Biochemist: The target is a DUF3892 domain-containing protein from Cystobacterineae, possibly just one domain of it. The binding site spans a stretch of strands and a neighbouring helix, and the binder is a nanobody.

Target sequence: MVYITHIRLSAGGTTLKHITDLYWHNPQTGESGASPRANMVDWIDRGGDARVKDQQGEVKVEVVRDQPPYLRTVANGRTTDNLLSLPRF

Starting nanobody: QVQLVESGGGSVQAGGSLRLSCVASGDVYLVLPYGWFRQAPGKEREGVAALSRLDGDTYYADSVKGRFTVSLDNAKNTVYLQMNSLKPEDTALYYCAAGRGTRGDFLEESLYDYWGQGTQVTVSA

This is the structural model for those sequences.
Amino acid sequence: MVYITHIRLSAGGTTLKHITDLYWHNPQTGESGASPRANMVDWIDRGGDARVKDQQGEVKVEVVRDQPPYLRTVANGRTTDNLLSLPRF
Amino acid sequence: QVQLVESGGGSVQAGGSLRLSCVASGDVYLVLPYGWFRQAPGKEREGVAALSRLDGDTYYADSVKGRFTVSLDNAKNTVYLQMNSLKPEDTALYYCAAGRGTRGDFLEESLYDYWGQGTQVTVSA
Repeated sequence: MVYITHIRLSAGGTTLKHITDLYWHNPQTGESGASPRANMVDWIDRGGDARVKDQQGEVKVEVVRDQPPYLRTVANGRTTDNLLSLPRF
Repeated sequence: QVQLVESGGGSVQAGGSLRLSCVASGDVYLVLPYGWFRQAPGKEREGVAALSRLDGDTYYADSVKGRFTVSLDNAKNTVYLQMNSLKPEDTALYYCAAGRGTRGDFLEESLYDYWGQGTQVTVSA
């Protein structure tokens, strides 16, 4: 399980589709790193557990099947703004 | 750009142990898997052990399971291969590798973008 802590967007991008890279932290190992969106999609598709943590709890990161696939956070069956609210890197 | 420098190779009698080290430098935050590969004379290079930084999982070739252990010291950016109960068939040039991918088998060399120059391990009967 990792937390997504920062995002990188393409130039001028403002939407989930514009996230190009994600910064992750594994709280069990203490490892951190940055990965392209496609790599995070592949990992989550194979059962990887990615989340965004805020003051009210954790929300799961899910793959949206578009071309190319991208990522969203979901709470109570609805897309949330947790990813786009993250600090940039 | 990631640079990898192996050390710790040498000669040992069968049944002995060696620990290989691989110091990673440069853009190490981009690395997902570290892998150890080996190439014996006249054979294709094969995956031996790997560690994923994303989830901490480890992977081993069947031929080395229970004898070899891969680990990471993240403070030193150093990947280790502890090799116990060595056999003459473990004789090979051992390579450290680093990649960014998450697809496929972590023992497949096509997943790795950066390679060290190798360190020789020789196991005498």

How do they meet?

Structural biologist: With each chain numbered sequentially, CDR1 lies against the target's Ala34 and Trp24, CDR2 reaches Trp24, Glu31 and Trp43, and CDR3 meets the helix at Asn39 and Arg46. Every structure and outcome here is a computed prediction about the interface, not a measurement.

Biochemist: With that design as the baseline, what does methionine in place of Tyr34 in CDR1 do?

Structural biologist: That tyrosine has no steady contact with the target. The mutant is predicted to bind much more weakly, and it cannot be placed with confidence. Contacts don't explain this; perhaps the ring supports the nanobody's own loops.

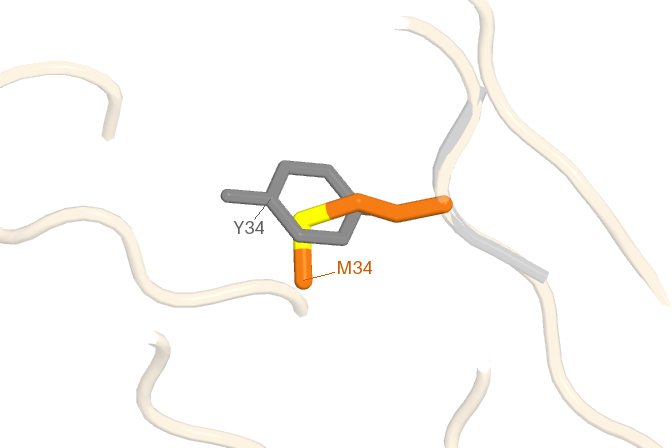
Methionine in place of Tyr34, overlaid on the baseline pose, with the old side chain gray, the new one orange and no target residue (blue in these close-ups) near enough to draw. Each close-up shows one of several predicted models, with close polar atoms joined by dashes; the text follows the consensus of the predictions, so the two can differ.

Biochemist: What about tyrosine in place of Leu30, with phenylalanine in place of Leu54?

Structural biologist: Leu30 in CDR1 only grazes the target's Ala34. Leu54 in CDR2 sits against Val2, Trp24, Met40 and Trp43, and its backbone hydrogen-bonds to Asn26. The pair is predicted to bind more weakly. Tyr30 gains hydrogen bonds to the target's Arg8 and Asp21, while Phe54 trades Val2 for Ser35. The bulkier ring at 54 may fit poorly, but the effects aren't separated.

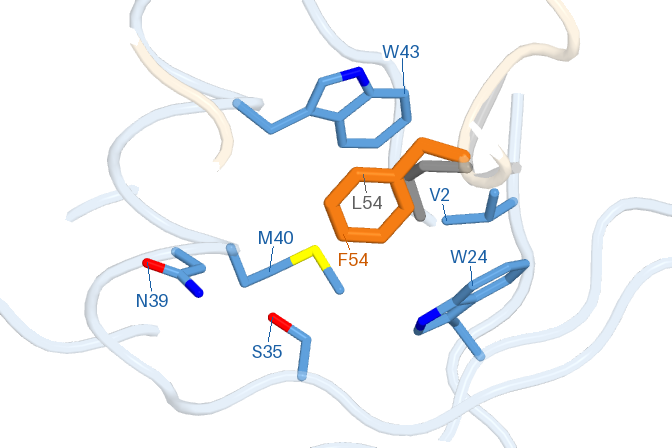
Phenylalanine in place of Leu54, near the target's Val2, Trp24, Met40 and Trp43.

Biochemist: And tyrosine in place of Leu30, with isoleucine in place of Tyr29?

Structural biologist: Tyr29 rests on the target's Ala34, with a hydrogen bond between their backbones, and Leu30 only brushes it. This mutant is predicted to bind more tightly and becomes the baseline. Ile29 keeps the old contacts. Tyr30 hydrogen-bonds to the target's Arg8 and Asp21 and lies across Asp21, Ala34, Ser35 and Pro36, while the binder's Arg103 gains contact with Arg46. A ring with a polar tip plausibly suits this mixed surface, though either mutation could contribute.

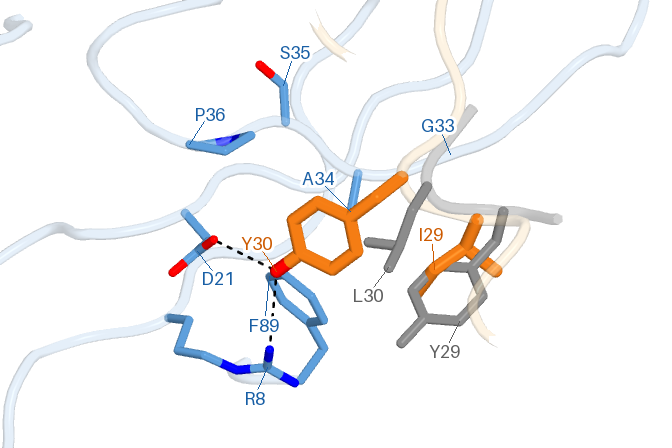
Isoleucine in place of Tyr29 and tyrosine in place of Leu30, with the target's Arg8, Asp21, Ala34 and Pro36.

Biochemist: How about glutamine in place of Gly56 and isoleucine in place of Thr102?

Structural biologist: Gly56 in CDR2 skims the target's Asn26 and Thr29. Thr102 in CDR3 hydrogen-bonds to the backbone of Asn39 and touches Trp43. Predicted binding is much weaker. Gln56 reaches the target's Thr29 and Glu31, but Ile102, lacking a hydroxyl, keeps only Trp43, and the binder's Asp55 loses its hydrogen bond to that tryptophan. Those losses may outweigh the gains.

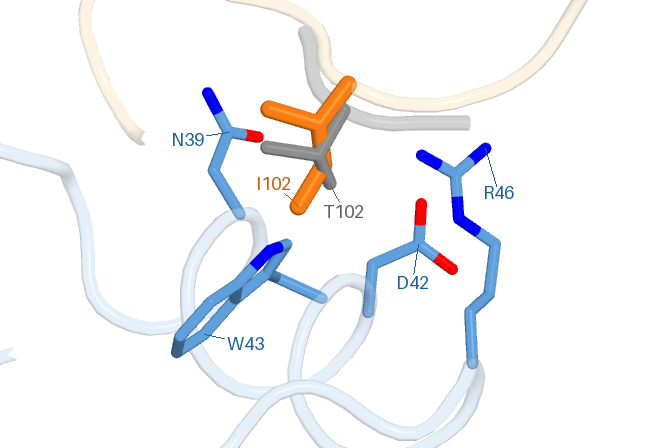
Isoleucine in place of Thr102, beside the target's Asn39 and Trp43.

Biochemist: Leucine in place of Asp55, with serine in place of Thr102?

Structural biologist: Both original residues touch the target's Trp43; Asp55 hydrogen-bonds to it, and Thr102 to Asn39. The mutant is predicted to bind far more weakly, with no reliable pose. Leucine cannot make aspartate's hydrogen bond and serine offers less surface, so either might be responsible.

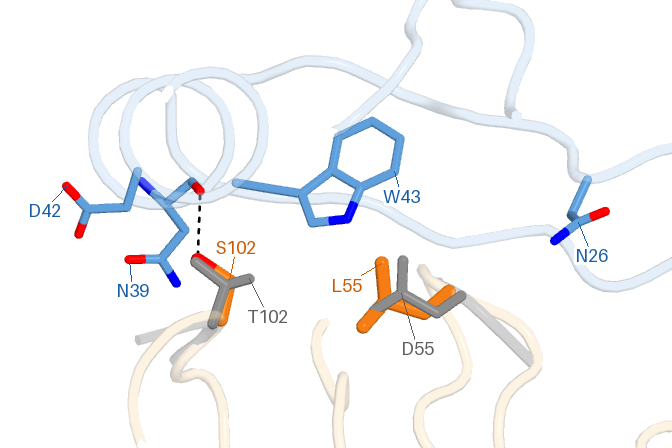
Leucine in place of Asp55 and serine in place of Thr102, around the target's Asn39 and Trp43.

Biochemist: Leucine in place of Tyr30, with histidine in place of Thr102?

Structural biologist: Tyr30 holds the target's Arg8 and Asp21, and Thr102 links Asn39 and Trp43. Much weaker binding is predicted, and the placement is uncertain. Losing the tyrosine's hydrogen bonds is one plausible cause, but histidine may also matter.

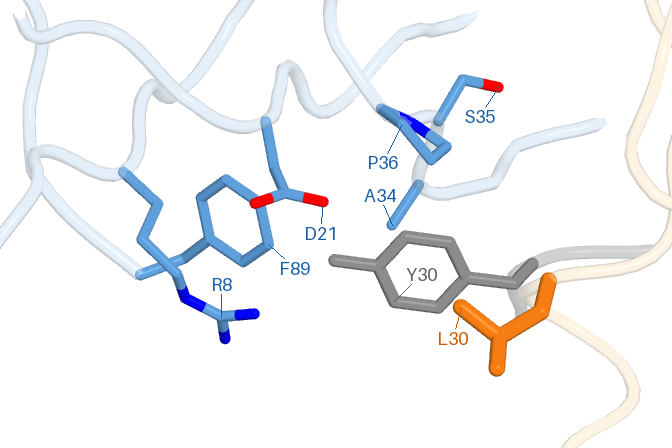
Leucine in place of Tyr30, facing the target's Arg8, Asp21 and Pro36.

Biochemist: What happens with alanine in place of Ile29 and lysine in place of Tyr30?

Structural biologist: Both original residues lie on the target's Ala34, with Tyr30 extending to Arg8 and Asp21. This one is expected to bind much more weakly and finds no convincing pose. Alanine removes packing surface, and lysine could put a positive charge near Arg8.

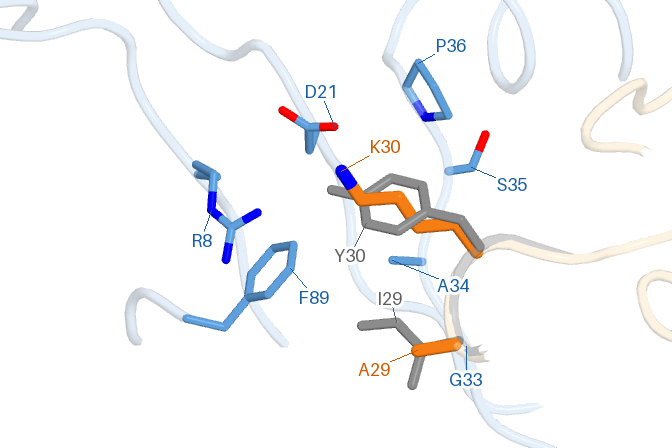
Alanine in place of Ile29 and lysine in place of Tyr30, overlaid on the baseline pose near the target's Arg8, Asp21 and Ala34.

Biochemist: And leucine in place of Tyr30, with serine in place of Thr102?

Structural biologist: Again, the tyrosine bonds to the target's Arg8 and Asp21, and the threonine to Asn39. The prediction is far weaker binding, without a trustworthy pose. Serine retains a hydroxyl, which points tentatively to the missing tyrosine, although it also appeared in an earlier mutant that lost its pose.

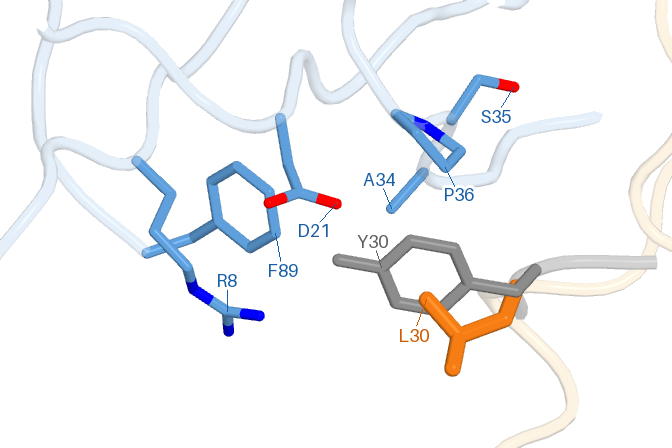
Leucine in place of Tyr30, with the target's Arg8, Asp21, Ala34 and Ser35.

Biochemist: In CDR3, what about lysine in place of Arg100 and serine in place of Arg103?

Structural biologist: Arg100 hydrogen-bonds through its backbone to the target's Asn39. Arg103 forms a salt bridge with Asp42 and leans on Arg46. The mutant is predicted to bind more tightly, so both mutations enter the baseline. Lys100 keeps the backbone bond, and Ser103 hydrogen-bonds to both Asp42 and Arg46. A small neutral hydroxyl may suit these opposite charges better than an arginine, which would repel Arg46, though serine isn't tested alone.

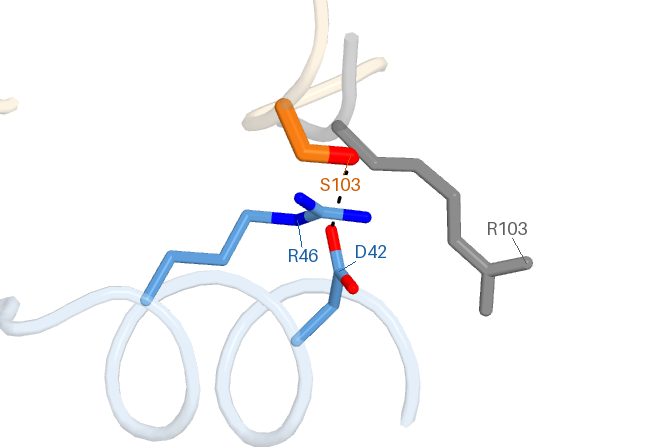
Serine in place of Arg103, beside the target's Asp42 and Arg46.

Biochemist: Then leucine in place of Ile29, with arginine in place of Lys100?

Structural biologist: Ile29 rests on the target's Ala34, and both positions make backbone hydrogen bonds, to Ala34 and Asn39 respectively. Predicted binding is essentially unchanged, and the baseline stays. Both bonds persist, and Leu29 also touches the target's Tyr23 and Gly33. Backbone contacts probably make these positions tolerant of similar side chains.

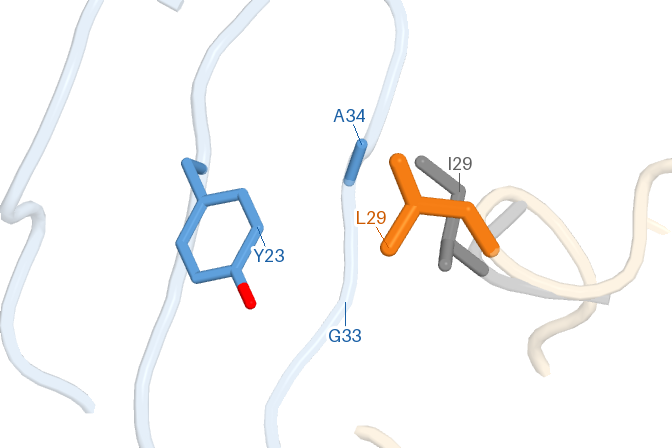
Leucine in place of Ile29, near the target's Tyr23, Gly33 and Ala34.

Biochemist: What does tryptophan in place of Thr102 do by itself?

Structural biologist: In this baseline, Thr102 touches the target's Asn39 and Trp43 and hydrogen-bonds to Asp42 and the Asn39 backbone. Tighter binding is predicted, and this becomes the baseline. Trp102 nestles among the target's Val2, Trp24, Ser35, Asn39, Met40 and Trp43, hydrogen-bonding to Ser35. The binder's Lys100 gains Pro36, while Arg53 lets go of Trp24 and Asp55 of Trp43. Filling this largely hydrophobic pocket between strands and helix apparently outweighs those losses.

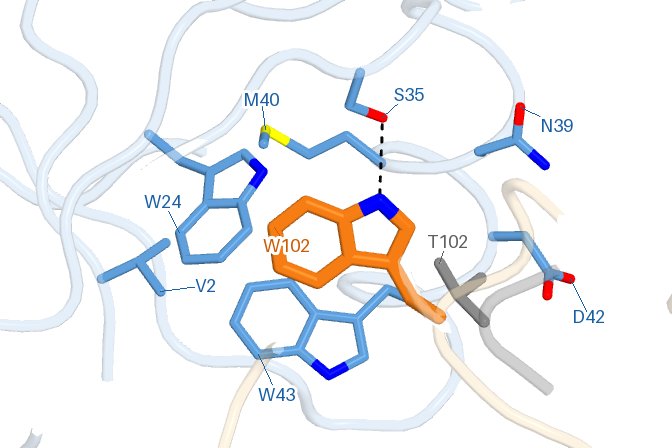
Tryptophan in place of Thr102, among the target's Val2, Trp24, Ser35, Met40 and Trp43.

Biochemist: Asparagine in place of Tyr30, with tryptophan in place of Leu32?

Structural biologist: Tyr30 spans the target's surface from Arg8 to Pro36, and Leu32 in CDR1 presses on Trp24. The mutant is predicted to bind much more weakly, with no dependable pose. Asparagine may be too short to replace tyrosine, or tryptophan may crowd the interface.

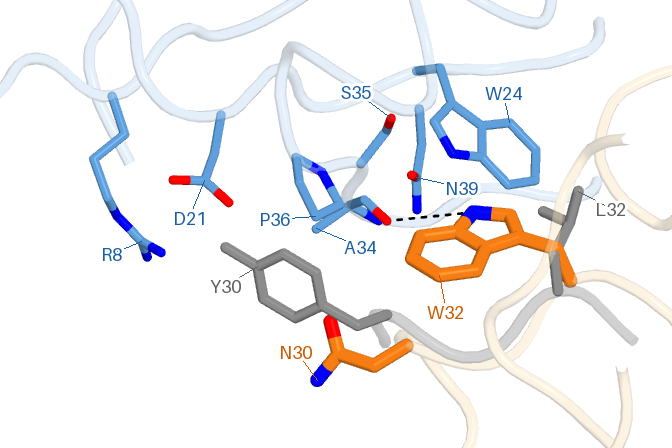
Asparagine in place of Tyr30 and tryptophan in place of Leu32, with the target's Arg8, Asp21 and Trp24.

Biochemist: And methionine in place of Tyr30, alone?

Structural biologist: The tyrosine combines ring packing with hydrogen bonds to the target's Arg8 and Asp21. Predicted binding weakens sharply. Met30 still touches Ala34 and Pro36 but makes neither bond, and other contacts shift, with the binder's Trp102 losing Val2. Hydrophobic contact alone seems insufficient here.

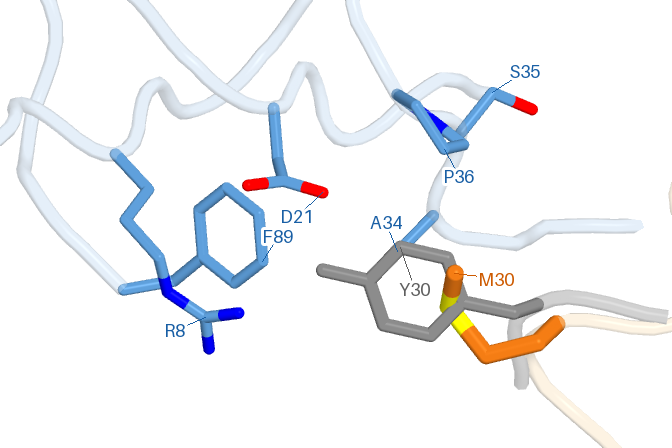
Methionine in place of Tyr30, near the target's Arg8, Asp21, Ala34 and Pro36.

Biochemist: What about asparagine in place of Leu54 and glutamine in place of Gly101?

Structural biologist: Leu54 now lies on the target's Trp24 and keeps its backbone bond to Asn26; Gly101 in CDR3 hardly touches Asn39. Far weaker binding is expected, and the pose is unresolved. A polar amide may suit Trp24 poorly, or replacing glycine may strain the loop carrying Trp102.

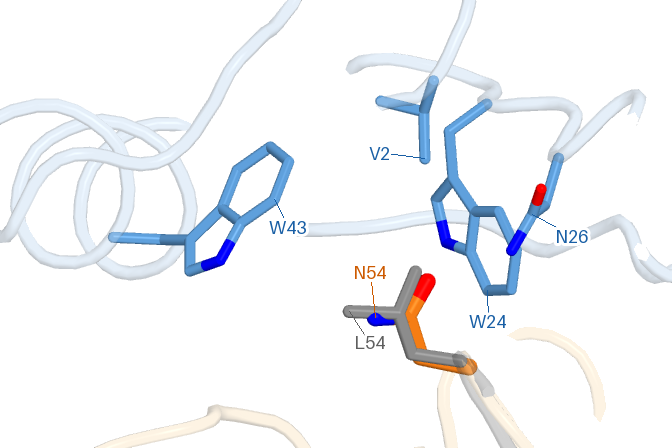
Asparagine in place of Leu54, overlaid on the baseline pose near the target's Trp24 and Asn26.

Biochemist: Tryptophan in place of Tyr30, with aspartate in place of Leu54?

Structural biologist: Tyr30 bonds to the target's Arg8 and Asp21, while Leu54 covers Trp24. This pair is predicted to bind much more weakly and has no credible placement. Tryptophan lacks the hydroxyl, and aspartate brings charge to a hydrophobic patch; either could be costly.

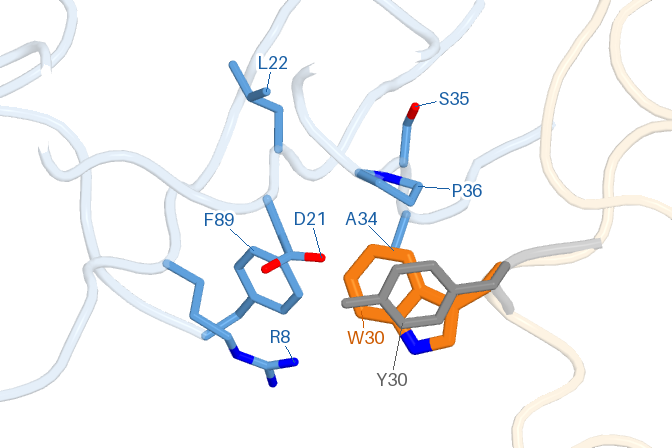
Tryptophan in place of Tyr30, overlaid on the baseline pose by the target's Arg8, Asp21 and Pro36.

Biochemist: How does lysine in place of Tyr30 fare on its own?

Structural biologist: It replaces the ring on the target's Pro36 and the bonds to Arg8 and Asp21. Binding is predicted to be far weaker, with no settled pose. Lysine could in principle pair with Asp21, but it lacks the flat ring and may be repelled by Arg8.

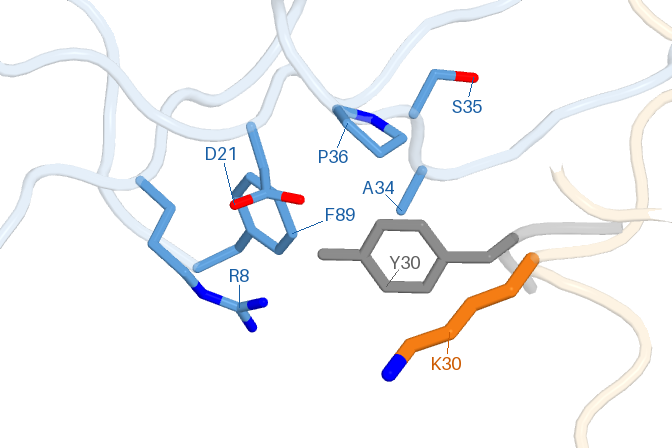
Lysine in place of Tyr30, facing the target's Arg8 and Asp21.

Biochemist: And tyrosine in place of Trp102?

Structural biologist: Trp102 fills the pocket lined by the target's Val2, Trp24, Met40 and Trp43, and bonds to Ser35. The mutant is predicted to bind much more weakly. Tyr102 touches only Trp43 and Arg46, and the binder's Asp55 regains its bond to Trp43. Being aromatic seems not to be enough; the pocket probably needs the indole's shape and hydrogen-bond donor.

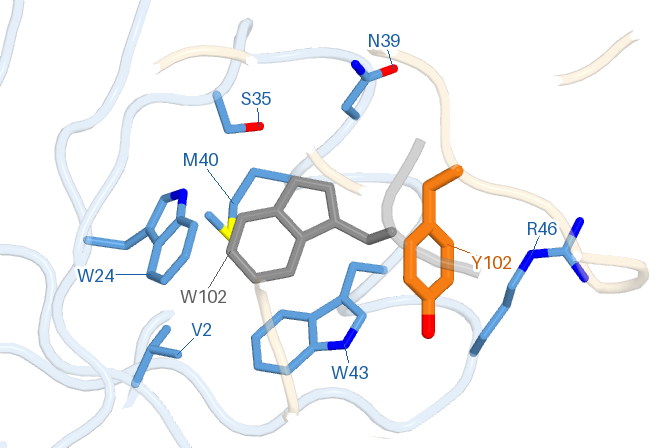
Tyrosine in place of Trp102, with the target's Trp24, Ser35, Trp43 and Arg46.

Biochemist: Which design comes out best overall?

Structural biologist: The one carrying Ile29, Tyr30, Lys100, Trp102 and Ser103. It is predicted to bind much more tightly than the start, with a confidently modelled interface.

Final nanobody: QVQLVESGGGSVQAGGSLRLSCVASGDVIYVLPYGWFRQAPGKEREGVAALSRLDGDTYYADSVKGRFTVSLDNAKNTVYLQMNSLKPEDTALYYCAAGKGWSGDFLEESLYDYWGQGTQVTVSA

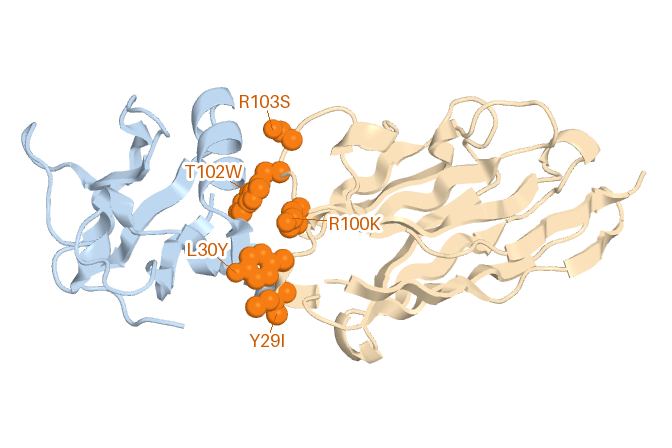
The final complex, with the target pale blue, the binder pale orange and side chains that differ from the start as orange spheres.

Biochemist: So what does this target want from a binder?

Structural biologist: The predictions favor two specific aromatic anchors: tyrosine at 30, bonding to the target's Arg8 and Asp21 while covering Pro36, and tryptophan at 102, filling the pocket between Trp24 and Trp43. Around them, the binder's leucines at 32 and 54 cover Trp24, and its Arg53 and Asn74 engage Glu31. Position 29 pairs its backbone with the target's Ala34 and appears to accept isoleucine or leucine. Lysine at 100 with serine at 103 is favored as a pair, though Ser103 is not among the final contacts.

The predictions argue against methionine or lysine at 30, tyrosine at 102, and methionine in place of the binder's Tyr34, despite its lack of steady target contact. Polar or bulkier residues at 54 also look unfavorable, but that evidence comes only from paired mutations.